Client: The residue that stands out on this site is acidic, a glutamate on one of the target's helices. How does the starting antibody deal with it and its surroundings? The target is a PqqD family protein from Paenibacillus, possibly one domain of it: MITEQTAYRCKPDAETMELDGEWAVLNPETCTITKLNELGGLIWTRLRRDEPMTAIVRAIQDEYEVPVEVAAADIARFVESLVAVGLLETSGARG
The starting heavy-chain and light-chain variable domains are: VH: EVQLVQSGAEVKKPGESLRISCKGSGYTFTDYLIEWVRQMPGKGLEWMGDIDPEDSDITYSPSFQGHVTISADKSISTAYLQWSSLKASDTAMYYCARSNPALRGMGFYWGQGTLVTVSS VL: DIVMTQTPLSLPVTPGEPASISCKSSQSLLSSNGFFQLLTWYLQKPGQSPQLLIYWADVQFSGVPDRFSGSGSGTDFTLKISRVEAEDVGVYYCQNNLQIPVTFGQGTKLEIK

Structure prediction before any mutation:
Amino acid sequence: MITEQTAYRCKPDAETMELDGEWAVLNPETCTITKLNELGGLIWTRLRRDEPMTAIVRAIQDEYEVPVEVAAADIARFVESLVAVGLLETSGARG
Amino acid sequence: EVQLVQSGAEVKKPGESLRISCKGSGYTFTDYLIEWVRQMPGKGLEWMGDIDPEDSDITYSPSFQGHVTISADKSISTAYLQWSSLKASDTAMYYCARSNPALRGMGFYWGQGTLVTVSS
Amino acid sequence: DIVMTQTPLSLPVTPGEPASISCKSSQSLLSSNGFFQLLTWYLQKPGQSPQLLIYWADVQFSGVPDRFSGSGSGTDFTLKISRVEAEDVGVYYCQNNLQIPVTFGQGTKLEIK
Repeated sequence: MITEQTAYRCKPDAETMELDGEWAVLNPETCTITKLNELGGLIWTRLRRDEPMTAIVRAIQDEYEVPVEVAAADIARFVESLVAVGLLETSGARG
Repeated sequence: EVQLVQSGAEVKKPGESLRISCKGSGYTFTDYLIEWVRQMPGKGLEWMGDIDPEDSDITYSPSFQGHVTISADKSISTAYLQWSSLKASDTAMYYCARSNPALRGMGFYWGQGTLVTVSS
Repeated sequence: DIVMTQTPLSLPVTPGEPASISCKSSQSLLSSNGFFQLLTWYLQKPGQSPQLLIYWADVQFSGVPDRFSGSGSGTDFTLKISRVEAEDVGVYYCQNNLQIPVTFGQGTKLEIK
């Protein structure tokens, strides 16, 4: 899902670009760019809209024909990765 | 299709050894954990521990540490639960379940159970 | 160890009526990243292995009827059945997935009265 990070001078706002099913997300706090594949982009855009986990699981199942457990595991791993690179903030905590 | 098939029921005497098995099929065995769960007669579920068959990383519940041995043979997609010396209090149904490492402990697939009866 | 306390332990229900089962944990089950309530619900029908109903406190597993729903956060969780059917008979368990050891509630036996 996350494939590459590169450091840049950042803007204050995070920005998302989609190109040919791949995504680039700028983290303004670290001035880095994170590349996401198609699945990562699907999860990312829905998390940013505060969609419930039930909806995100179903979106993955609709797109990829995978078991619920696989979709849930992908979401769990992806959330951890995004928090680790600073693209998601945890609810009720600023760390 | 994902299946976990456990070895058959056992009737044993106190002091005997026993190894029961859980064979996974329909998936890549080393990609998932095997959880072991005990259910004593008329009682609830108790987590015993789990194993990652990829590297044989084992975690025991403190209640079972030193009382059972969890192992796996990834070449035949099989996990094991073993006692060196059974006690009457080991009489129970034993389940294996498969969980994703990212969803540890969540049993999305279960074996049929192995009834172990230990009586003098 | 996280202690999981279910109430009630026995739940007689008339078919077609709703049912509600409470599960309380001795500490919060919110994941360290803050995005998941690590609480799972199972049903064990008579003579069968447990089956997963709800994970992350409120997400239904595939094939689970819509009459089953989960809710709650932190330390207080609820499983609801909007209209109990005869096939819903069995023992319901909640499970902590936040910490090792993984722990279960004592079980709630749902029976048709």

Consultant: That glutamate is E69, and the heavy chain handles it. R98 forms a salt bridge with it, and N100 hydrogen-bonds to it through its backbone while also hydrogen-bonding to the target's R77. The light chain covers a greasier surface: F35, F36, Y55 and W56 lie against target residues such as M53, V68, A72, I75, V79 and L88, and N33 hydrogen-bonds to E80. Antibody residues are numbered straight along each chain. The structures and the effects we discuss are all computed; nobody has checked them at the bench.

Client: Take three light-chain mutations together, G34F in CDR-L1 with Q60L and S62L in CDR-L2. Is the antibody predicted to be a worse binder with G34F + Q60L + S62L than the parent is?

Consultant: Yes, it is predicted to bind worse, so the parent stays as it was. G34 has no steady contact with the target, and F34 only grazes Y8 and T90. L60 gives up a light touch on R58, while L62 settles against V68, which S62 merely brushed along with Q61. Elsewhere, light-chain F36 loses its contact with I75. The added grease probably doesn't repay that loss, though the three mutations can't be judged separately.

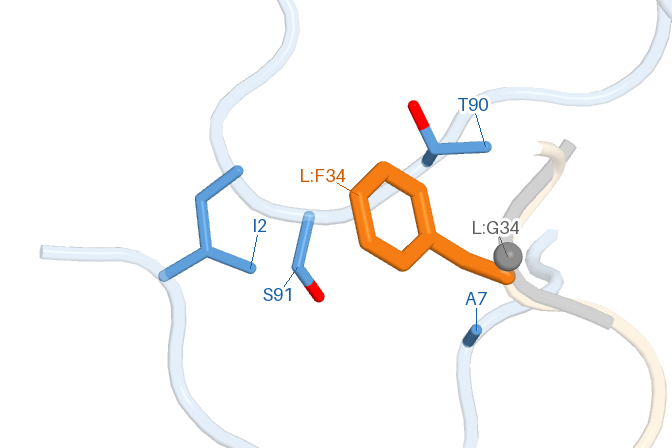
Close-up of light-chain G34F, with the old side chain gray, the new one orange and the target's residues blue, among them I2, A7, T90 and S91. Only one of the repeated predictions is pictured each time, with dashes for its possible hydrogen bonds; the description keeps to bonds found in a majority of the models.

Client: Next, light-chain F35H in CDR-L1 with F61W in CDR-L2. Does the F35H + F61W variant retain less predicted affinity for the target than the parent?

Consultant: Yes, it is predicted to retain far less, and the parent is unchanged. In the parent, F35 lies against V79 and L88, and F61 against V68. The model can't place the variant reliably, so its new contacts can't be read. Histidine is more polar than phenylalanine and probably suits the greasy V79 and L88 less well, but F61W may share the blame.

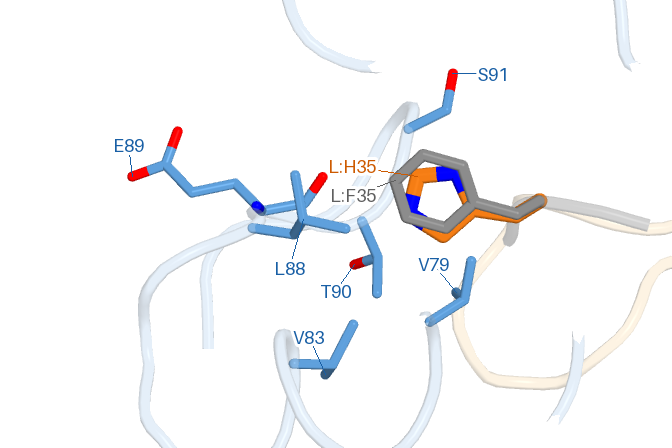
Close-up of light-chain F35H, with the variant laid onto the earlier design's pose and target residues V79, V83, L88, E89, T90 and S91 drawn.

Client: Now heavy-chain Y32F in CDR-H1 and R98S in CDR-H3, plus light-chain Y55R in the framework. Rate Y32F + R98S + Y55R: is it predicted to help, hurt or be neutral?

Consultant: It is predicted to hurt, and badly, so the parent carries on. Y32 skims E69, R98 holds that same glutamate in a salt bridge, and Y55 rests on V68 and A72. The variant has no dependable pose. Serine carries no charge, so R98S should cost the salt bridge, a likely contributor; the other two mutations can't be cleared.

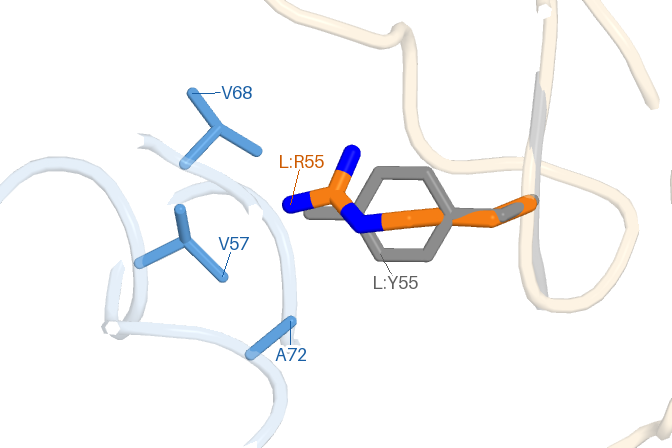
Close-up of light-chain Y55R, with the variant laid onto the earlier design's pose and target residues V57, V68 and A72 drawn.

Client: May I ask whether the variant with heavy-chain Y32V + A102V + Y109L, one mutation in CDR-H1 and two in CDR-H3, is expected to bind the target less or more avidly than the parent?

Consultant: Much less avidly, by prediction, and the parent is kept. Y32 and Y109 both sit lightly by E69, while A102 nestles against A73 and R77. Again the model finds no trustworthy arrangement. Swapping two tyrosines for aliphatic side chains beside a charged glutamate may be unfavorable, but the mutations were combined and none can be singled out.

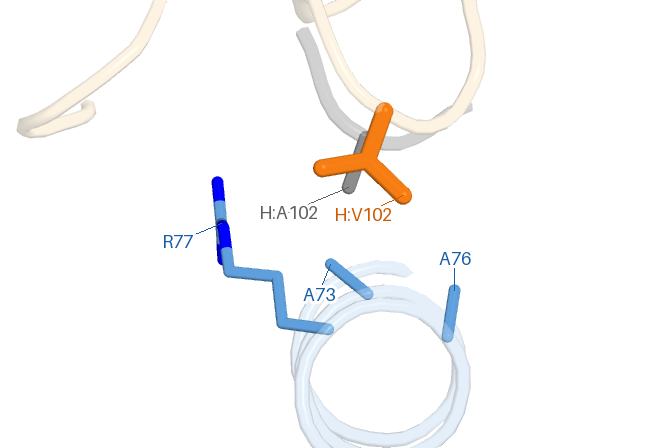
Close-up of heavy-chain A102V, with the variant laid onto the earlier design's pose and target residues A73, A76 and R77 drawn.

Client: A single mutation now, light-chain Q60P in CDR-L2. Is it predicted to enhance binding of the antibody to the target?

Consultant: Yes, it is predicted to enhance binding, and Q60P joins the parent. The contacts say little about why: Q60 brushes R58, and P60 brushes T54 instead. Proline is more rigid, which may steady the loop, but that is only a guess.

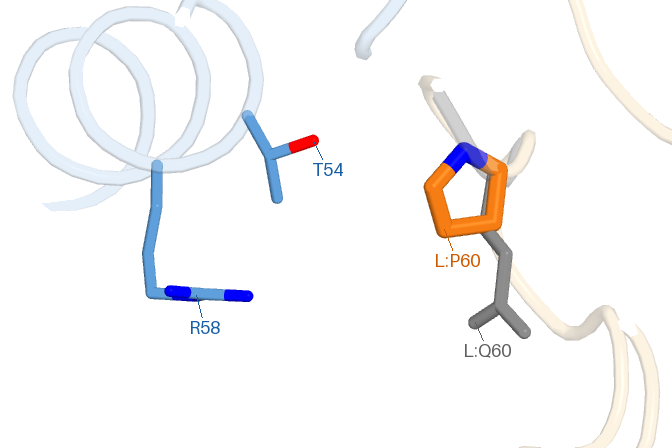
Close-up of light-chain Q60P, with target residues T54 and R58 drawn.

Client: I'm tempted to drop heavy-chain S99Y + F108W + Y109A, all in CDR-H3, from the panel. Would that mean missing a better predicted binder?

Consultant: No, drop it; predicted binding falls steeply, and the parent with Q60P stands. All three original residues are near E69: F108 rests on it, while S99 and Y109 touch it lightly. The variant can't be placed with confidence. Two larger side chains and one much smaller one probably disturb the fit around that glutamate, though which matters most is unknown.

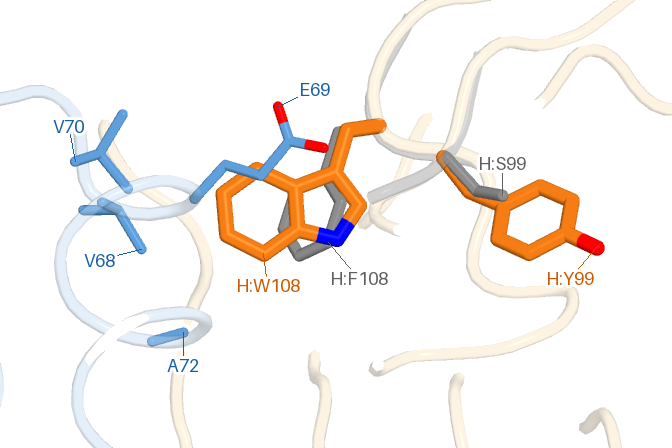
Close-up of heavy-chain F108W and S99Y, with the variant laid onto the earlier design's pose and target residues V68, E69, V70 and A72 drawn.

Client: Is the antibody predicted to be a worse binder after heavy-chain N100R, in CDR-H3, than the parent is?

Consultant: Yes, it is predicted to bind far worse, and the parent doesn't change. N100 offers a backbone hydrogen bond to E69, lies against E69 and A73, and hydrogen-bonds to R77. With R100 the model gives no reliable pose. This mutation was made alone, so the drop belongs to it; the likely reason is that a positive side chain is repelled by the target's R77.

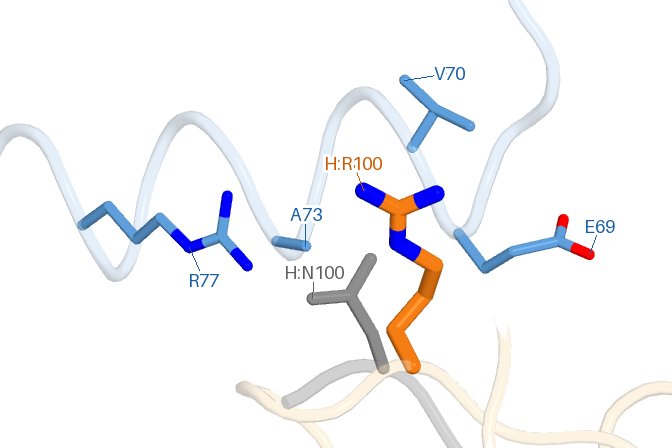
Close-up of heavy-chain N100R, with target residues E69, V70, A73 and R77 drawn.

Client: What about heavy-chain N100D with light-chain F61H in CDR-L2? Does the N100D + F61H variant retain less predicted affinity for the target than the parent?

Consultant: No, it is predicted to hold more, so both mutations enter the parent. D100 keeps the backbone hydrogen bond to E69 and the contacts with E69 and A73, and its hydrogen bond to R77 becomes a salt bridge. H61 still rests on V68, and heavy-chain F108 now reaches V68 too. Pairing a negative side chain with R77 is a plausible source of the gain, but F61H was not tested apart from it.

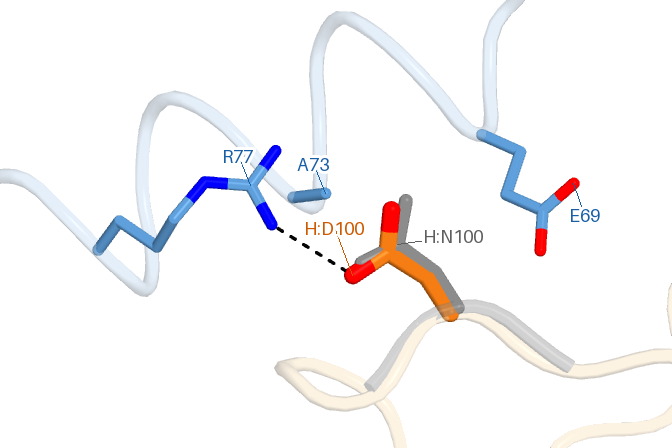
Close-up of heavy-chain N100D, with target residues E69, A73 and R77 drawn.

Client: Rate heavy-chain R98H with light-chain H61M + S62F: is the combination predicted to help, hurt or be neutral?

Consultant: It is predicted to hurt, by a wide margin, and the parent stays. R98 bridges E69, whereas H98 has no steady contact with the target. D100 also loses its backbone hydrogen bond to E69 and its packing there, and light-chain N33 comes away from V79. Y109 picks up a hydrogen bond to E69, evidently not enough to compensate. M61 still covers V68, and F62 touches Q61 and V68 as lightly as S62 did. The lost salt bridge is the likeliest cause, though not an isolated one.

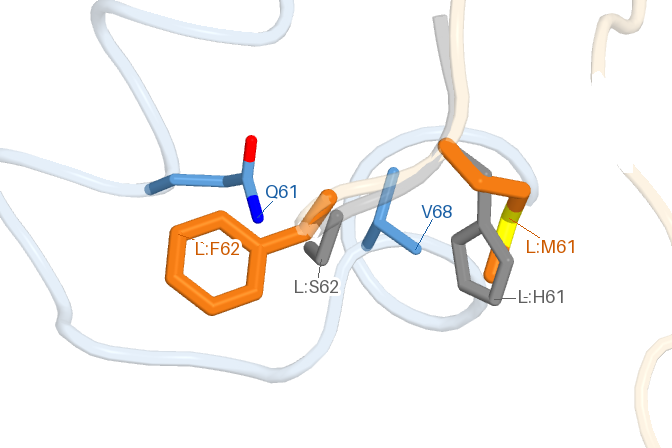
Close-up of light-chain H61M and S62F, with target residues Q61 and V68 drawn.

Client: May I ask whether the light-chain L38M variant, changed in CDR-L1, is expected to bind the target less or more avidly than the parent?

Consultant: About equally avidly, by prediction, so the parent is left alone. Neither L38 nor M38 makes steady contact with the target. Both side chains are greasy and similar in size, which fits a negligible effect.

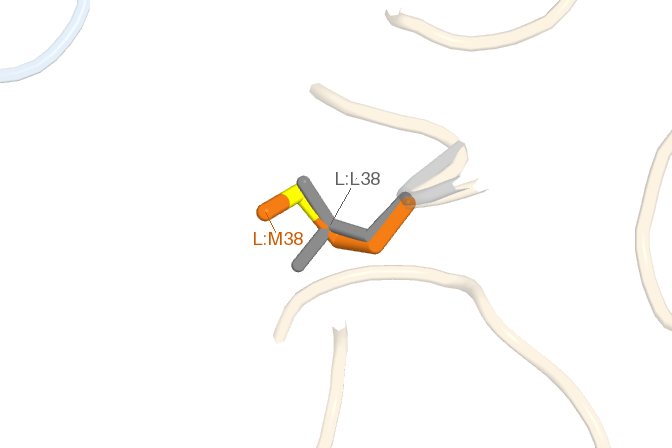
Close-up of light-chain L38M, with the old antibody laid onto the new pose and no target residue close enough to be drawn.

Client: Is light-chain N97T, in CDR-L3, predicted to enhance binding of the antibody to the target?

Consultant: No, it is predicted to reduce binding, and the parent is retained. Neither N97 nor T97 has a steady contact with the target, so the contacts don't explain the loss. An indirect effect within the antibody is possible, but nothing here shows one.

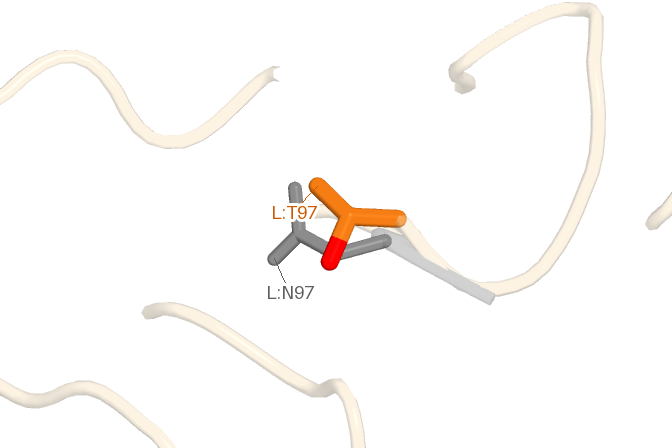
Close-up of light-chain N97T, with the old antibody laid onto the new pose and no target residue close enough to be drawn.

Client: I'm tempted to drop light-chain F35V + L38M + I100V, two mutations in CDR-L1 and one in CDR-L3. Would that mean missing a better predicted binder?

Consultant: Yes, keep it; it is predicted to bind better, and all three mutations join the parent. F35 touches L47, M53, V79 and L88; V35 gives up the first two, keeps V79 and L88, and gains Y8. Positions 38 and 100 have no steady target contact before or after. Light-chain S62 also gains a hydrogen bond to Q61. Valine is smaller but still greasy, so it plausibly suits this patch. L38M alone was neutral, which points to F35V, I100V or the combination.

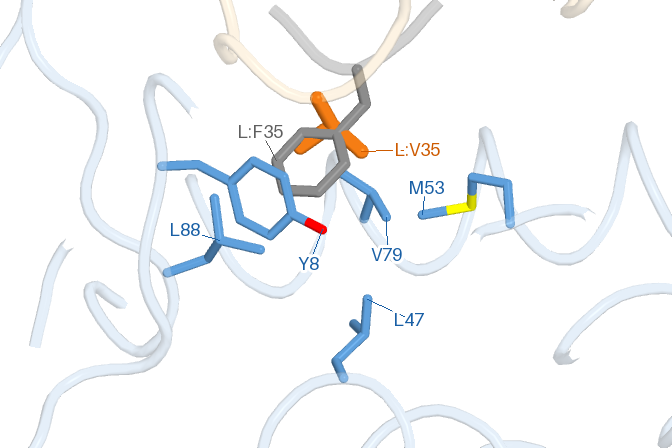
Close-up of light-chain F35V, with target residues Y8, L47, M53, V79 and L88 drawn.

Client: Is the antibody predicted to be a worse binder after heavy-chain A102D with light-chain H61Q than the parent is?

Consultant: Yes, far worse by prediction, so neither mutation is carried forward. A102 sits against A73 and R77; D102 swaps that for a salt bridge with R77. Q61 grazes V68 just as H61 does, while S62 trades its hydrogen bond to Q61 of the target for contact with V68. D100 already pairs with R77, so a second acid there may add little, but the contacts don't fully account for so large a drop.

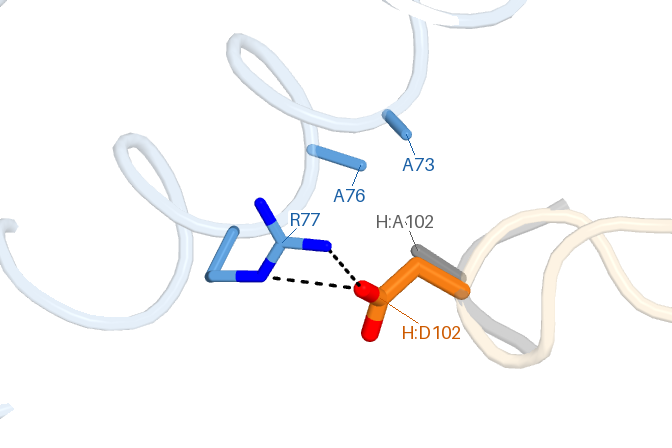
Close-up of heavy-chain A102D, with target residues A73, A76 and R77 drawn.

Client: Consider heavy-chain D100K + A102Y with light-chain G34L. Does this variant retain less predicted affinity for the target than the parent?

Consultant: Yes, it is predicted to retain far less, and the parent holds. D100 bridges R77 and hydrogen-bonds to E69 through its backbone, A102 fits against A73 and R77, and G34 skims A7, Y8 and T90. The variant has no dependable pose. Lysine would set positive against positive at R77, a likely problem, although A102Y and G34L may contribute.

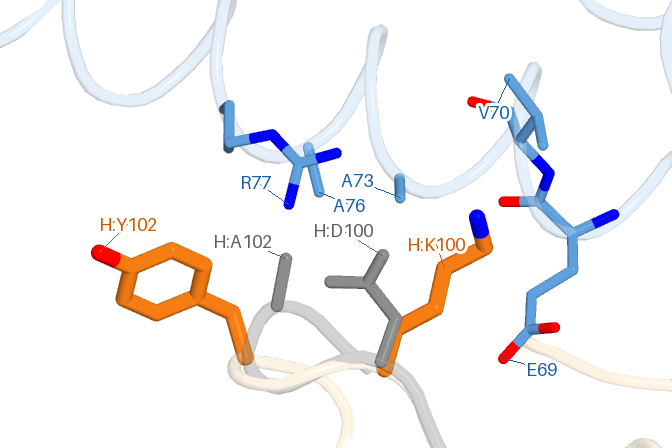
Close-up of heavy-chain D100K and A102Y, with the variant laid onto the earlier design's pose and target residues E69, V70, A73, A76 and R77 drawn.

Client: Rate heavy-chain Y32W, in CDR-H1: is it predicted to help, hurt or be neutral?

Consultant: It is predicted to hurt severely, and the parent is unchanged. Y32 lightly touches E69 and V70, but W32 has no steady contact with the target. The whole pose shifts: D100 loses its packing on E69, and A102 loses A73. Tryptophan's extra bulk is the probable cause, since this is the only mutation.

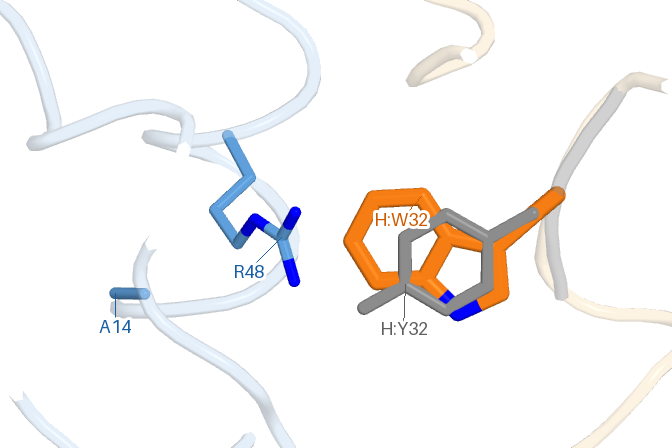
Close-up of heavy-chain Y32W, with the old antibody laid onto the new pose and target residues A14 and R48 drawn.

Client: Which design comes out best overall, and what does it carry?

Consultant: The current parent, with heavy-chain N100D and light-chain F35V + L38M + Q60P + F61H + I100V. It is predicted to bind far better than the starting antibody, and its modelled interface is confident. Its heavy-chain and light-chain sequences are: VH: EVQLVQSGAEVKKPGESLRISCKGSGYTFTDYLIEWVRQMPGKGLEWMGDIDPEDSDITYSPSFQGHVTISADKSISTAYLQWSSLKASDTAMYYCARSDPALRGMGFYWGQGTLVTVSS VL: DIVMTQTPLSLPVTPGEPASISCKSSQSLLSSNGVFQMLTWYLQKPGQSPQLLIYWADVPHSGVPDRFSGSGSGTDFTLKISRVEAEDVGVYYCQNNLQVPVTFGQGTKLEIK

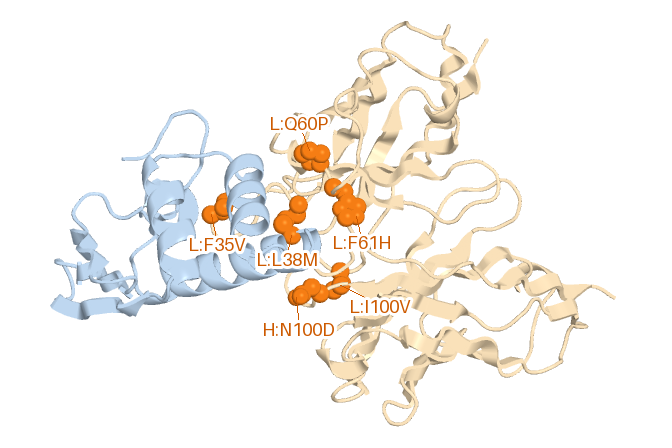
The whole final complex, with the target pale blue, the antibody pale orange and the side chains that differ from the start shown as orange spheres.

Client: So what does this target want from a binder?

Consultant: The predictions favor charge matching at one end and a close greasy fit at the other. On the heavy chain, keep a positive R98 for E69 and a negative or neutral polar residue at 100 for R77, with aspartate the favored choice; avoid arginine there, and probably lysine. Keep A102 small and Y32 as tyrosine: every replacement tried at either position came with a large predicted loss, although only Y32W was tested alone. F108 is best left in place too, on thinner evidence.

On the light chain, position 35 favors a greasy side chain, with valine looking suitable and histidine doubtful. F36, Y55 and W56 cover M53, V68, A72 and I75, and N33 serves E80. Proline is favored at 60. Position 61 tolerates histidine, but its other replacements were never separated from their partners. Be wary of larger greasy side chains at 34 and 62, which appeared only in losing combinations, and leave N97 alone even though it makes no steady contact.